Student: The target is a cupin domain-containing protein from Salipaludibacillus agaradhaerens.

Target sequence: MLMEVAFKAGGIGESHSHLHEQISYCFKGKVAFHIDGETLRIHAGQSVVIPSHTEHGVTALEDNTLRDAFTPLRQELLNT

Starting nanobody: QVQLVESGGGLVQAGGTLKLSCAASGSISDAVLLAWYRQAPGKQRELVASIDSEGDTNYADSVKGRFTISKDNAENTLYLRMNSLKPEDTAVYYCKAIYPERPRFEDYWGQGTQVTVSS

Folding the sequences together gives this model.
């Protein structure tokens, strides 16, 4: 399943964890991820893998567009 | 926890210059983003300028070429130099810092400093 997410610079995404593995691809801009106590910065053309059951958060360093993919499928997102 | 205190606001004639300071109670080198926001009466708070830990800056279109964000890690201070001020720059200006605190990013805000630009 693929989702598009966009933040304005300075925005903070909510921290959470889930059973699905997540791959976040930065399509435009620059973001920072806080994953399992580590801070990773990605910009356009880069991706990060977020393992299942891993607490993570995101903040926008620039206006951006992310595309997130999940494995296995996140069924709760299909019911919305 | 980090405390942020803005200073340098005031009344200035259009075309004038001000320099805002934001003193932090802790290290700003650990912040992933430092930013200035402003809020005019009856409007939503808006990003004015930001600087990240790698030194990359971002500016609102309305202030590009007139405002400059900078920081001094040794003094734990964020700055905003504002040139060619216009009446529409009148607002309360806020300092913001974002830190990588487990398990999430946390933001901290100053209380704001008033900037008033008269024609």
């Amino acid at each position: 399943m693929l989702m598009e997410v966009a933040f304005k610079a300075g925005g903070i995404g909510e921290s959470h964890s889930h059973l699905h593995e997540q791959i976040s691809y930065c399509f435009k801009g620059k973001v920072a991820f806080h994953i399992d106590g580590e801070t990773l910065r990605i910009h356009a053309g880069q991706s990060v893998v977020i393992p299942s059951h891993t607490e993570h958060g995101v903040t926008a360093l620039e206006d951006n567009t992310l595309r997130d993919a999940f494995t296995p499928l996140r069924q709760e997102l299909l019911n919305t | 926890q980090v405390q942020l205190v803005e200073s340098g606001g005031g009344l200035v004639q259009a075309g004038g210059t001000l320099k805002l300071s934001c003193a932090a109670s802790g290290s700003i080198s650990d912040a992933v983003l430092l930013a200035w926001y402003r809020q005019a009466p009856g409007k939503q708070r808006e990003l004015v300028a930001s600087i990240d830990s790698e030194g990359d800056t971002n500016y609102a279109d309305s202030v590009k070429g007139r405002f400059t964000i900078s920081k001094d890690n040794a003094e734990n201070t964020l700055y905003l130099r504002m040139n060619s001020l216009k009446p529409e720059d009148t607002a309360v200006y806020y300092c913001k810092a974002i830190y990588p605190e487990r398990p999430r990013f946390e933001d901290y805000w100053g209380q704001g400093t008033q900037v008033t630009v008269s024609s």

Tutor: All structures and effects discussed here are computational predictions, not measurements.

Student: What does L33F/E54D do? Binder L33 touches target L61, and binder E54 pairs with target K30 and rests against R41.

Tutor: The predicted effect is positive, so this becomes the parent sequence. F33 covers target A9, G10 and L61, while D54 forms salt bridges with both K30 and R41. Broader packing, extra charge pairing or both may help.

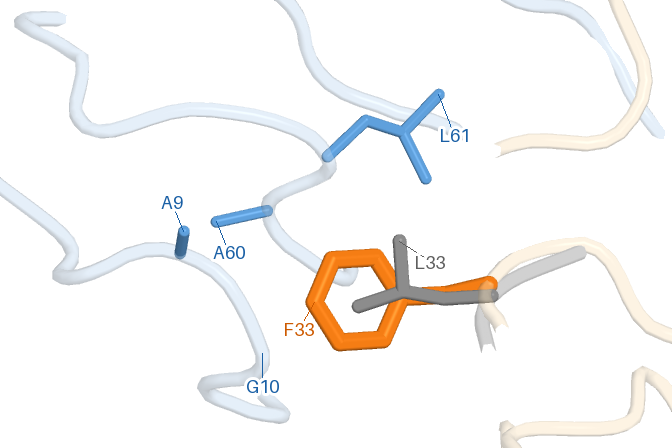
L33F beside target A9, G10 and L61, with the old side chain gray, the new one orange and target residues blue. Throughout, dashed lines are the polar contacts of just the one model drawn; the text goes by what most predictions agree on, which may be fewer bonds.

Student: And F33L/K96R? F33 covers that patch, and binder K96 hydrogen-bonds to the target's G10 backbone.

Tutor: It is computed to be strongly unfavorable. R96 keeps the bond, but L33 reaches only target L61, and binder I98 loses G10. Reduced packing probably contributes.

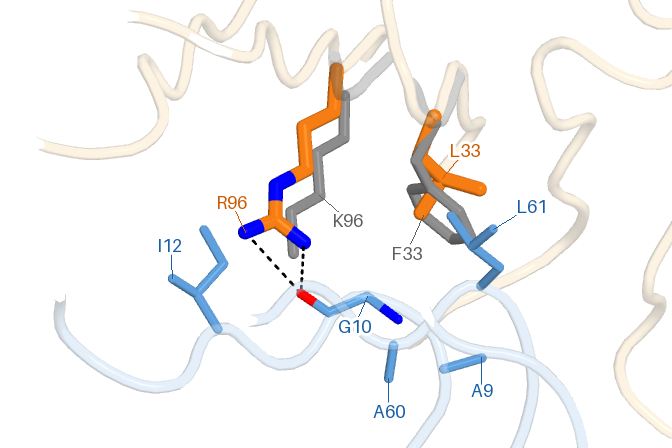
F33L/K96R near target A9, G10, I12 and L61.

Student: What about D52E/S53Y? Binder D52 pairs with target K30, and S53 hydrogen-bonds to target R41.

Tutor: This is expected to be a weaker binder. E52 keeps the salt bridge but approaches target E62, and Y53 only grazes R41. Repulsion and the lost hydrogen bond are plausible costs.

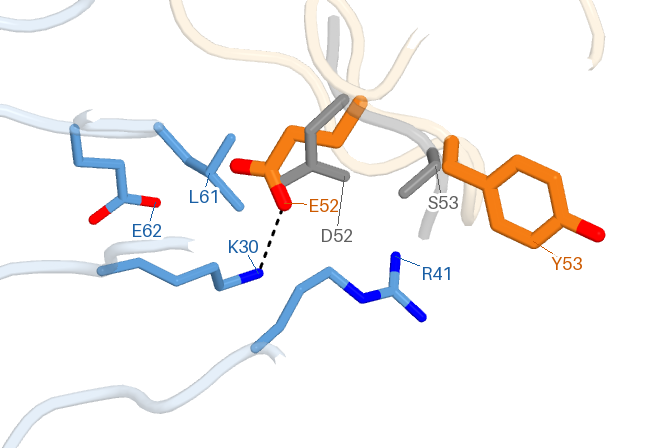
D52E/S53Y among target K30, R41, L61 and E62.

Student: D52Q/S53D/P103M/D107N changes those two again, plus P103, which has a backbone hydrogen bond with target S15, and D107, which touches target I12.

Tutor: The predicted effect is negative. M103 and N107 preserve those contacts, but Q52 trades the salt bridge with target K30 for a hydrogen bond. Target R41 pairs with D53 and loses D54, so charge pairing may be poorer overall.

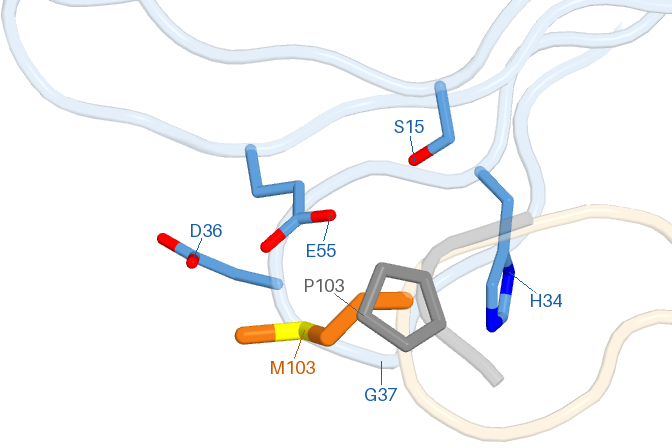
P103M near target S15, H34 and E55.

Student: How about V32I/E101R/P103T/R104G? V32 touches target L61, P103 and R104 contact target S15, and E101 has no consistent partner.

Tutor: It is computed to be favorable, and all four mutations join the parent sequence. I32 adds target A32 and R41, T103 keeps the S15 bond, and R101 and G104 make backbone hydrogen bonds with target H34. Fuller packing and a better-seated CDR3 loop could both contribute.

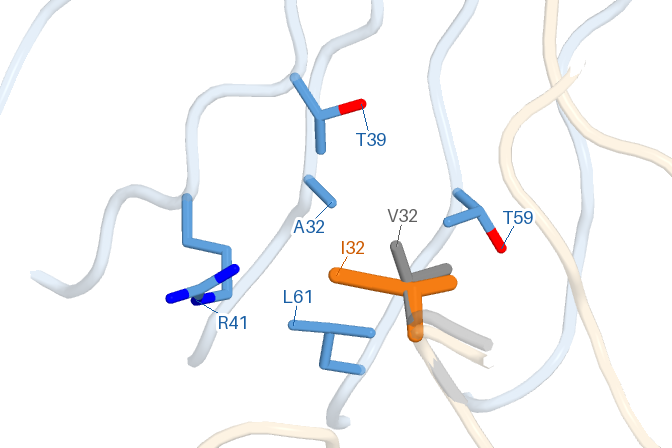
V32I beside target A32, R41 and L61.

Student: What of N58H/I98R? N58 skims target L61 and E62, while I98 lies against target G10, I12 and T59.

Tutor: A much weaker binder is expected. H58 touches target A9 and R98 hydrogen-bonds to target G10, G11 and T59, but binder K96 loses its G10 bond, and binder I32 and F33 lose some packing. Arginine may disturb its neighbors.

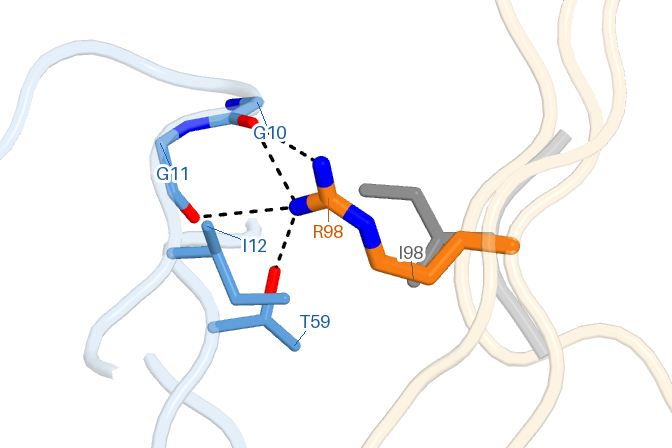
I98R with target G10, G11, I12 and T59.

Student: And D52N/D54I/I98V? Both aspartates pair with target K30, D54 also with R41, and I98 covers the target's I12 patch.

Tutor: The predicted effect is strongly negative, and no reliable bound arrangement emerges. Removing two acids that face positive charges is a plausible cause.

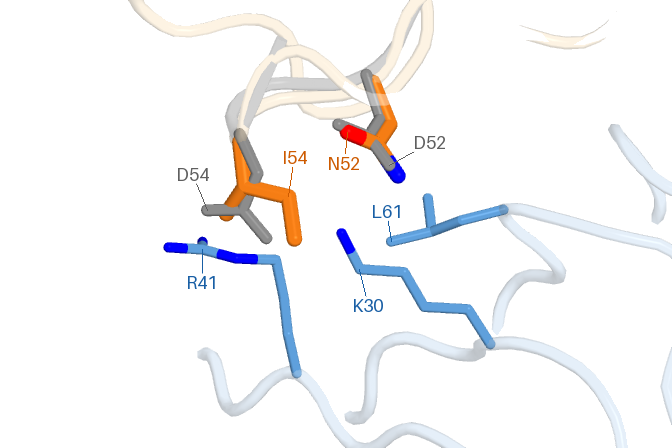
D52N/D54I overlaid on the parent's pose, near target K30, R41 and L61.

Student: What happens with D52E/I98M/G104Q? D52 pairs with target K30, I98 covers that same patch, and G104 bonds to target H34.

Tutor: It is computed to be very unfavorable. M98 retains its contacts, and E52 pairs with target K30 and R41 but nears E62. Q104 loses the H34 bond, and binder I32 loses packing. Repulsion and these losses may outweigh the added bridge.

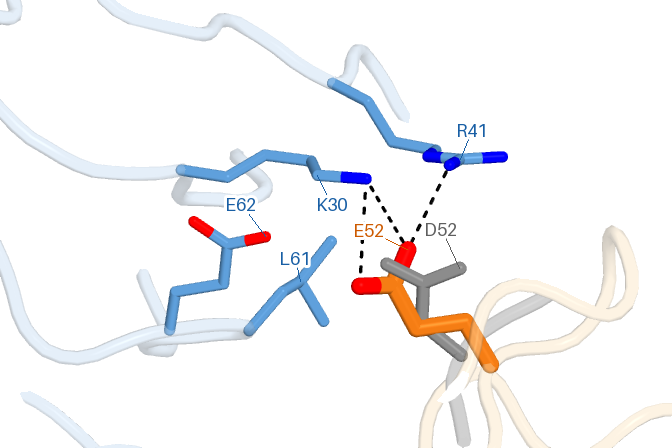
D52E beside target K30, R41 and E62.

Student: And P100D/E106I/D107M? P100 brushes target H34 and T39, E106 brushes target I12, and D107 rests on I12.

Tutor: This is expected to be a far weaker binder. D100 hydrogen-bonds to target H34 and T39, and the I12 contacts persist. However, binder T103 loses its bond to target S15, and binder I32 and F105 shed contacts. The rigid proline may have been shaping the loop.

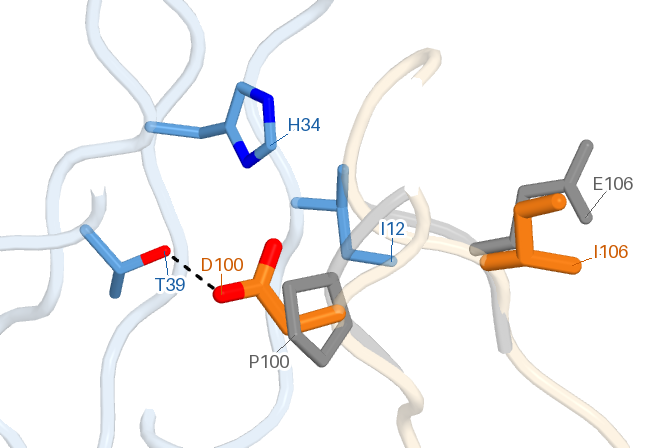
P100D/E106I near target I12, H34 and T39.

Student: What about F33H/F105R? Binder F33 covers target A9, G10 and L61, and F105 spreads over target strands, including I12, H34 and T59.

Tutor: The predicted effect is strongly negative. There is no dependable pose to inspect, but putting polar side chains on two packing surfaces is probably costly.

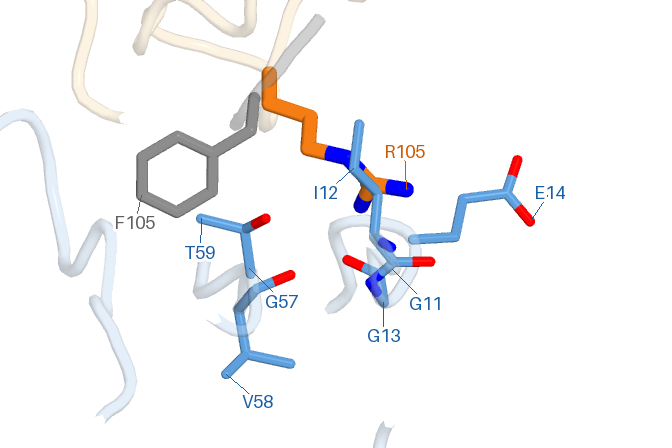
F105R overlaid on the parent's pose, near target I12, G57, V58 and T59.

Student: And S29A/N58T/F105S? S29 has no regular partner, N58 skims target L61 and E62, and F105 has that broad footprint.

Tutor: This is expected to be a stronger binder, and it becomes the parent sequence. A29 stays free, T58 meets target E62, and S105 touches target H34 and hydrogen-bonds to T59. Binder R102 gains backbone-to-backbone bonds with target D36 and G37. Perhaps the small serine lets CDR3 settle differently, though its effect is not isolated.

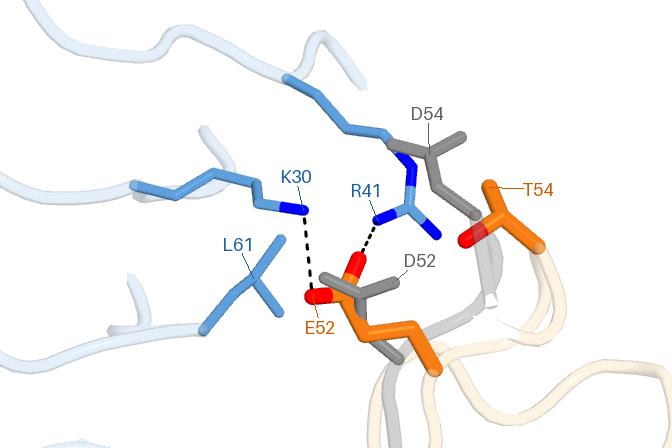
D52E/D54T near target K30, R41 and L61.

Student: That D52E/D54T pair belongs to D52E/D54T/G104E, which precedes S29A/N58T/F105S. How does it compare with its own parent sequence, where the aspartates pair with target K30, D54 also with R41, and G104 bonds to target H34?

Tutor: It is computed to be unfavorable and is not kept. E52 bridges target K30 and R41 but sits near E62, T54 merely touches R41, and E104 loses the H34 bond. Acid placement seems to matter.

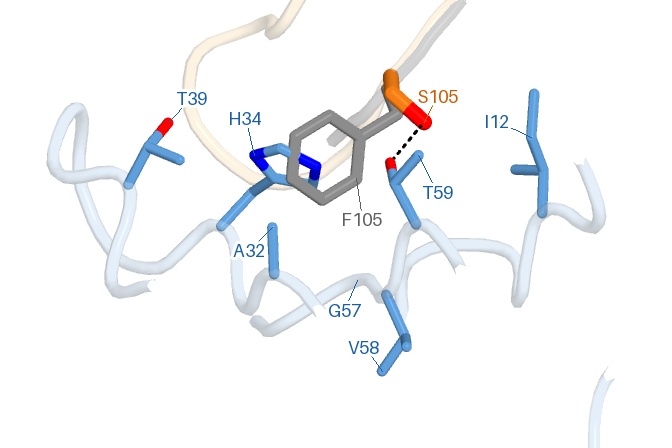
F105S among target I12, H34, T39 and T59.

Student: From the parent sequence carrying S105, what does I32Y/F33Y/R102N/G104N do? I32 touches target T59, binder F33 covers its usual patch, R102 holds target D36 and G37, and G104 grazes target S15, H34 and G57.

Tutor: The predicted effect is very negative. Y33 keeps its packing, Y32 bonds to target T39, and N104 to target E14 and S15. But N102 disengages, losing backbone bonds and a salt bridge with D36, and binder T103 loses its backbone pairing with target G57. Those losses likely dominate.

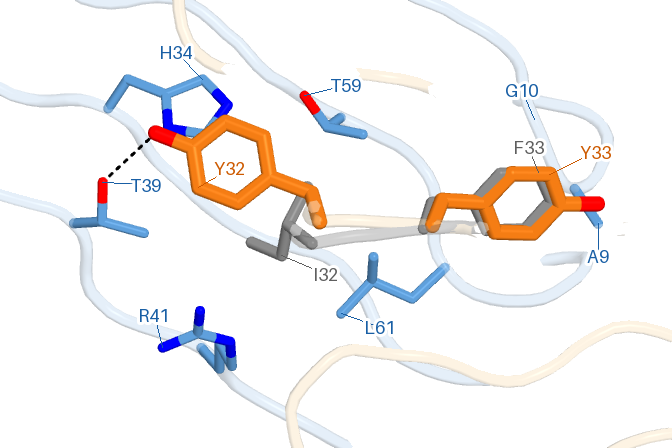
I32Y/F33Y near target A9, G10, H34, T39 and L61.

Student: And F33L/R101K? Binder F33 lies on target A9, G10 and L61, while R101 hardly reaches target H34.

Tutor: A weaker binder is expected. K101 remains peripheral, and L33 again keeps only target L61, suggesting that the ring's reach matters.

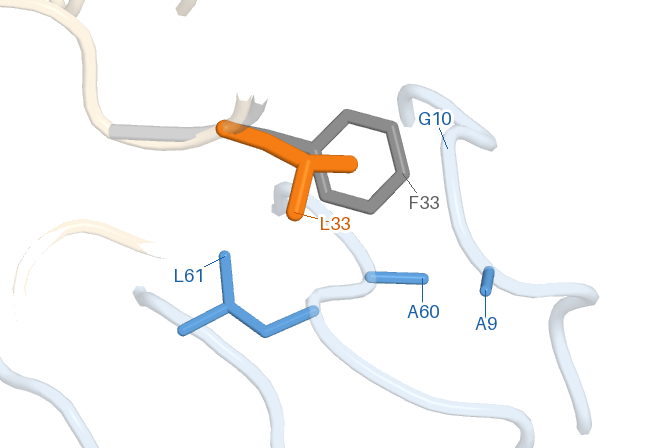
F33L beside target A9, G10 and L61.

Student: How about K96D/I98N/R102Q? K96 bonds to target G10, I98 contacts target G10, I12 and T59, and R102 holds target D36 and G37.

Tutor: It is computed to be highly unfavorable, with no trustworthy placement on the target. Losing two positive charges and a hydrophobic side chain may remove several anchors at once.

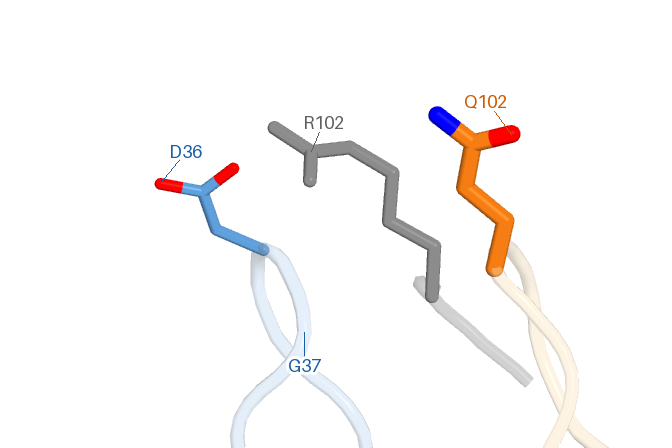
R102Q overlaid on the parent's pose, beside target D36 and G37.

Student: And I32L/D52E/D107N? The old residues contact target T59, K30 and I12, respectively.

Tutor: This is expected to be a much weaker binder. The mutations look conservative, yet no convincing complex is predicted, so contacts cannot explain the result.

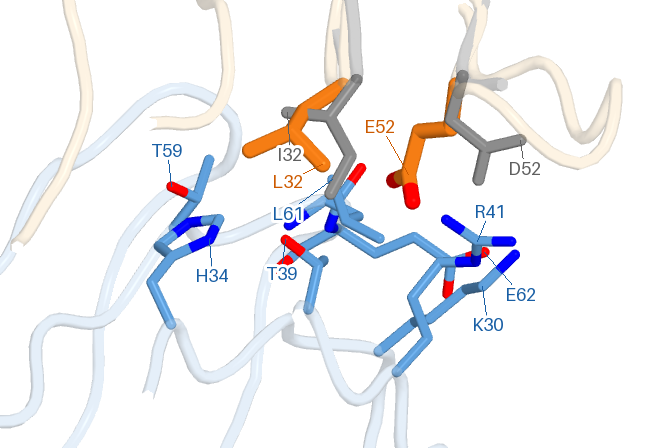
I32L/D52E overlaid on the parent's pose, near target K30, R41, T59 and E62.

Student: Which design comes out best?

Tutor: The one carrying S29A/V32I/L33F/E54D/N58T/E101R/P103T/R104G/F105S, which is expected to be a far stronger binder than the starting nanobody.

Its sequence: QVQLVESGGGLVQAGGTLKLSCAASGSIADAIFLAWYRQAPGKQRELVASIDSDGDTTYADSVKGRFTISKDNAENTLYLRMNSLKPEDTAVYYCKAIYPRRTGSEDYWGQGTQVTVSS

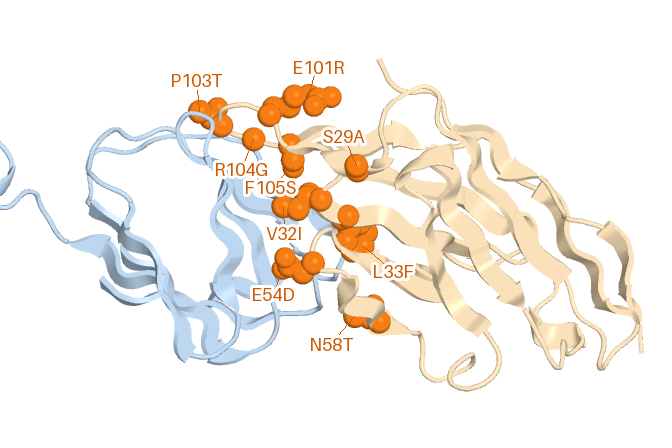
The whole final complex, target pale blue and binder pale orange, with side chains that differ from the start as orange spheres.

Student: So what does this target want from a binder?

Tutor: The predictions favor aspartates at binder positions 52, 54 and 56 around target K30, with S53 and D54 engaging target R41. They favor phenylalanine at binder 33 over target A9, G10 and L61, isoleucine at 98 against target I12 and T59, and lysine at 96 for the target's G10 backbone. Further along CDR3, they favor R102 pairing with target D36 and G37, T103 bonding to target S15 and G57, and small residues at 104 and 105.

They argue against shrinking the ring at 33, lengthening or neutralizing D52, removing the acid at 54, and replacing I98 or R102. Since the mutations come in groups, these preferences are inferences, and new hydrogen bonds often fail to compensate when established contacts are lost.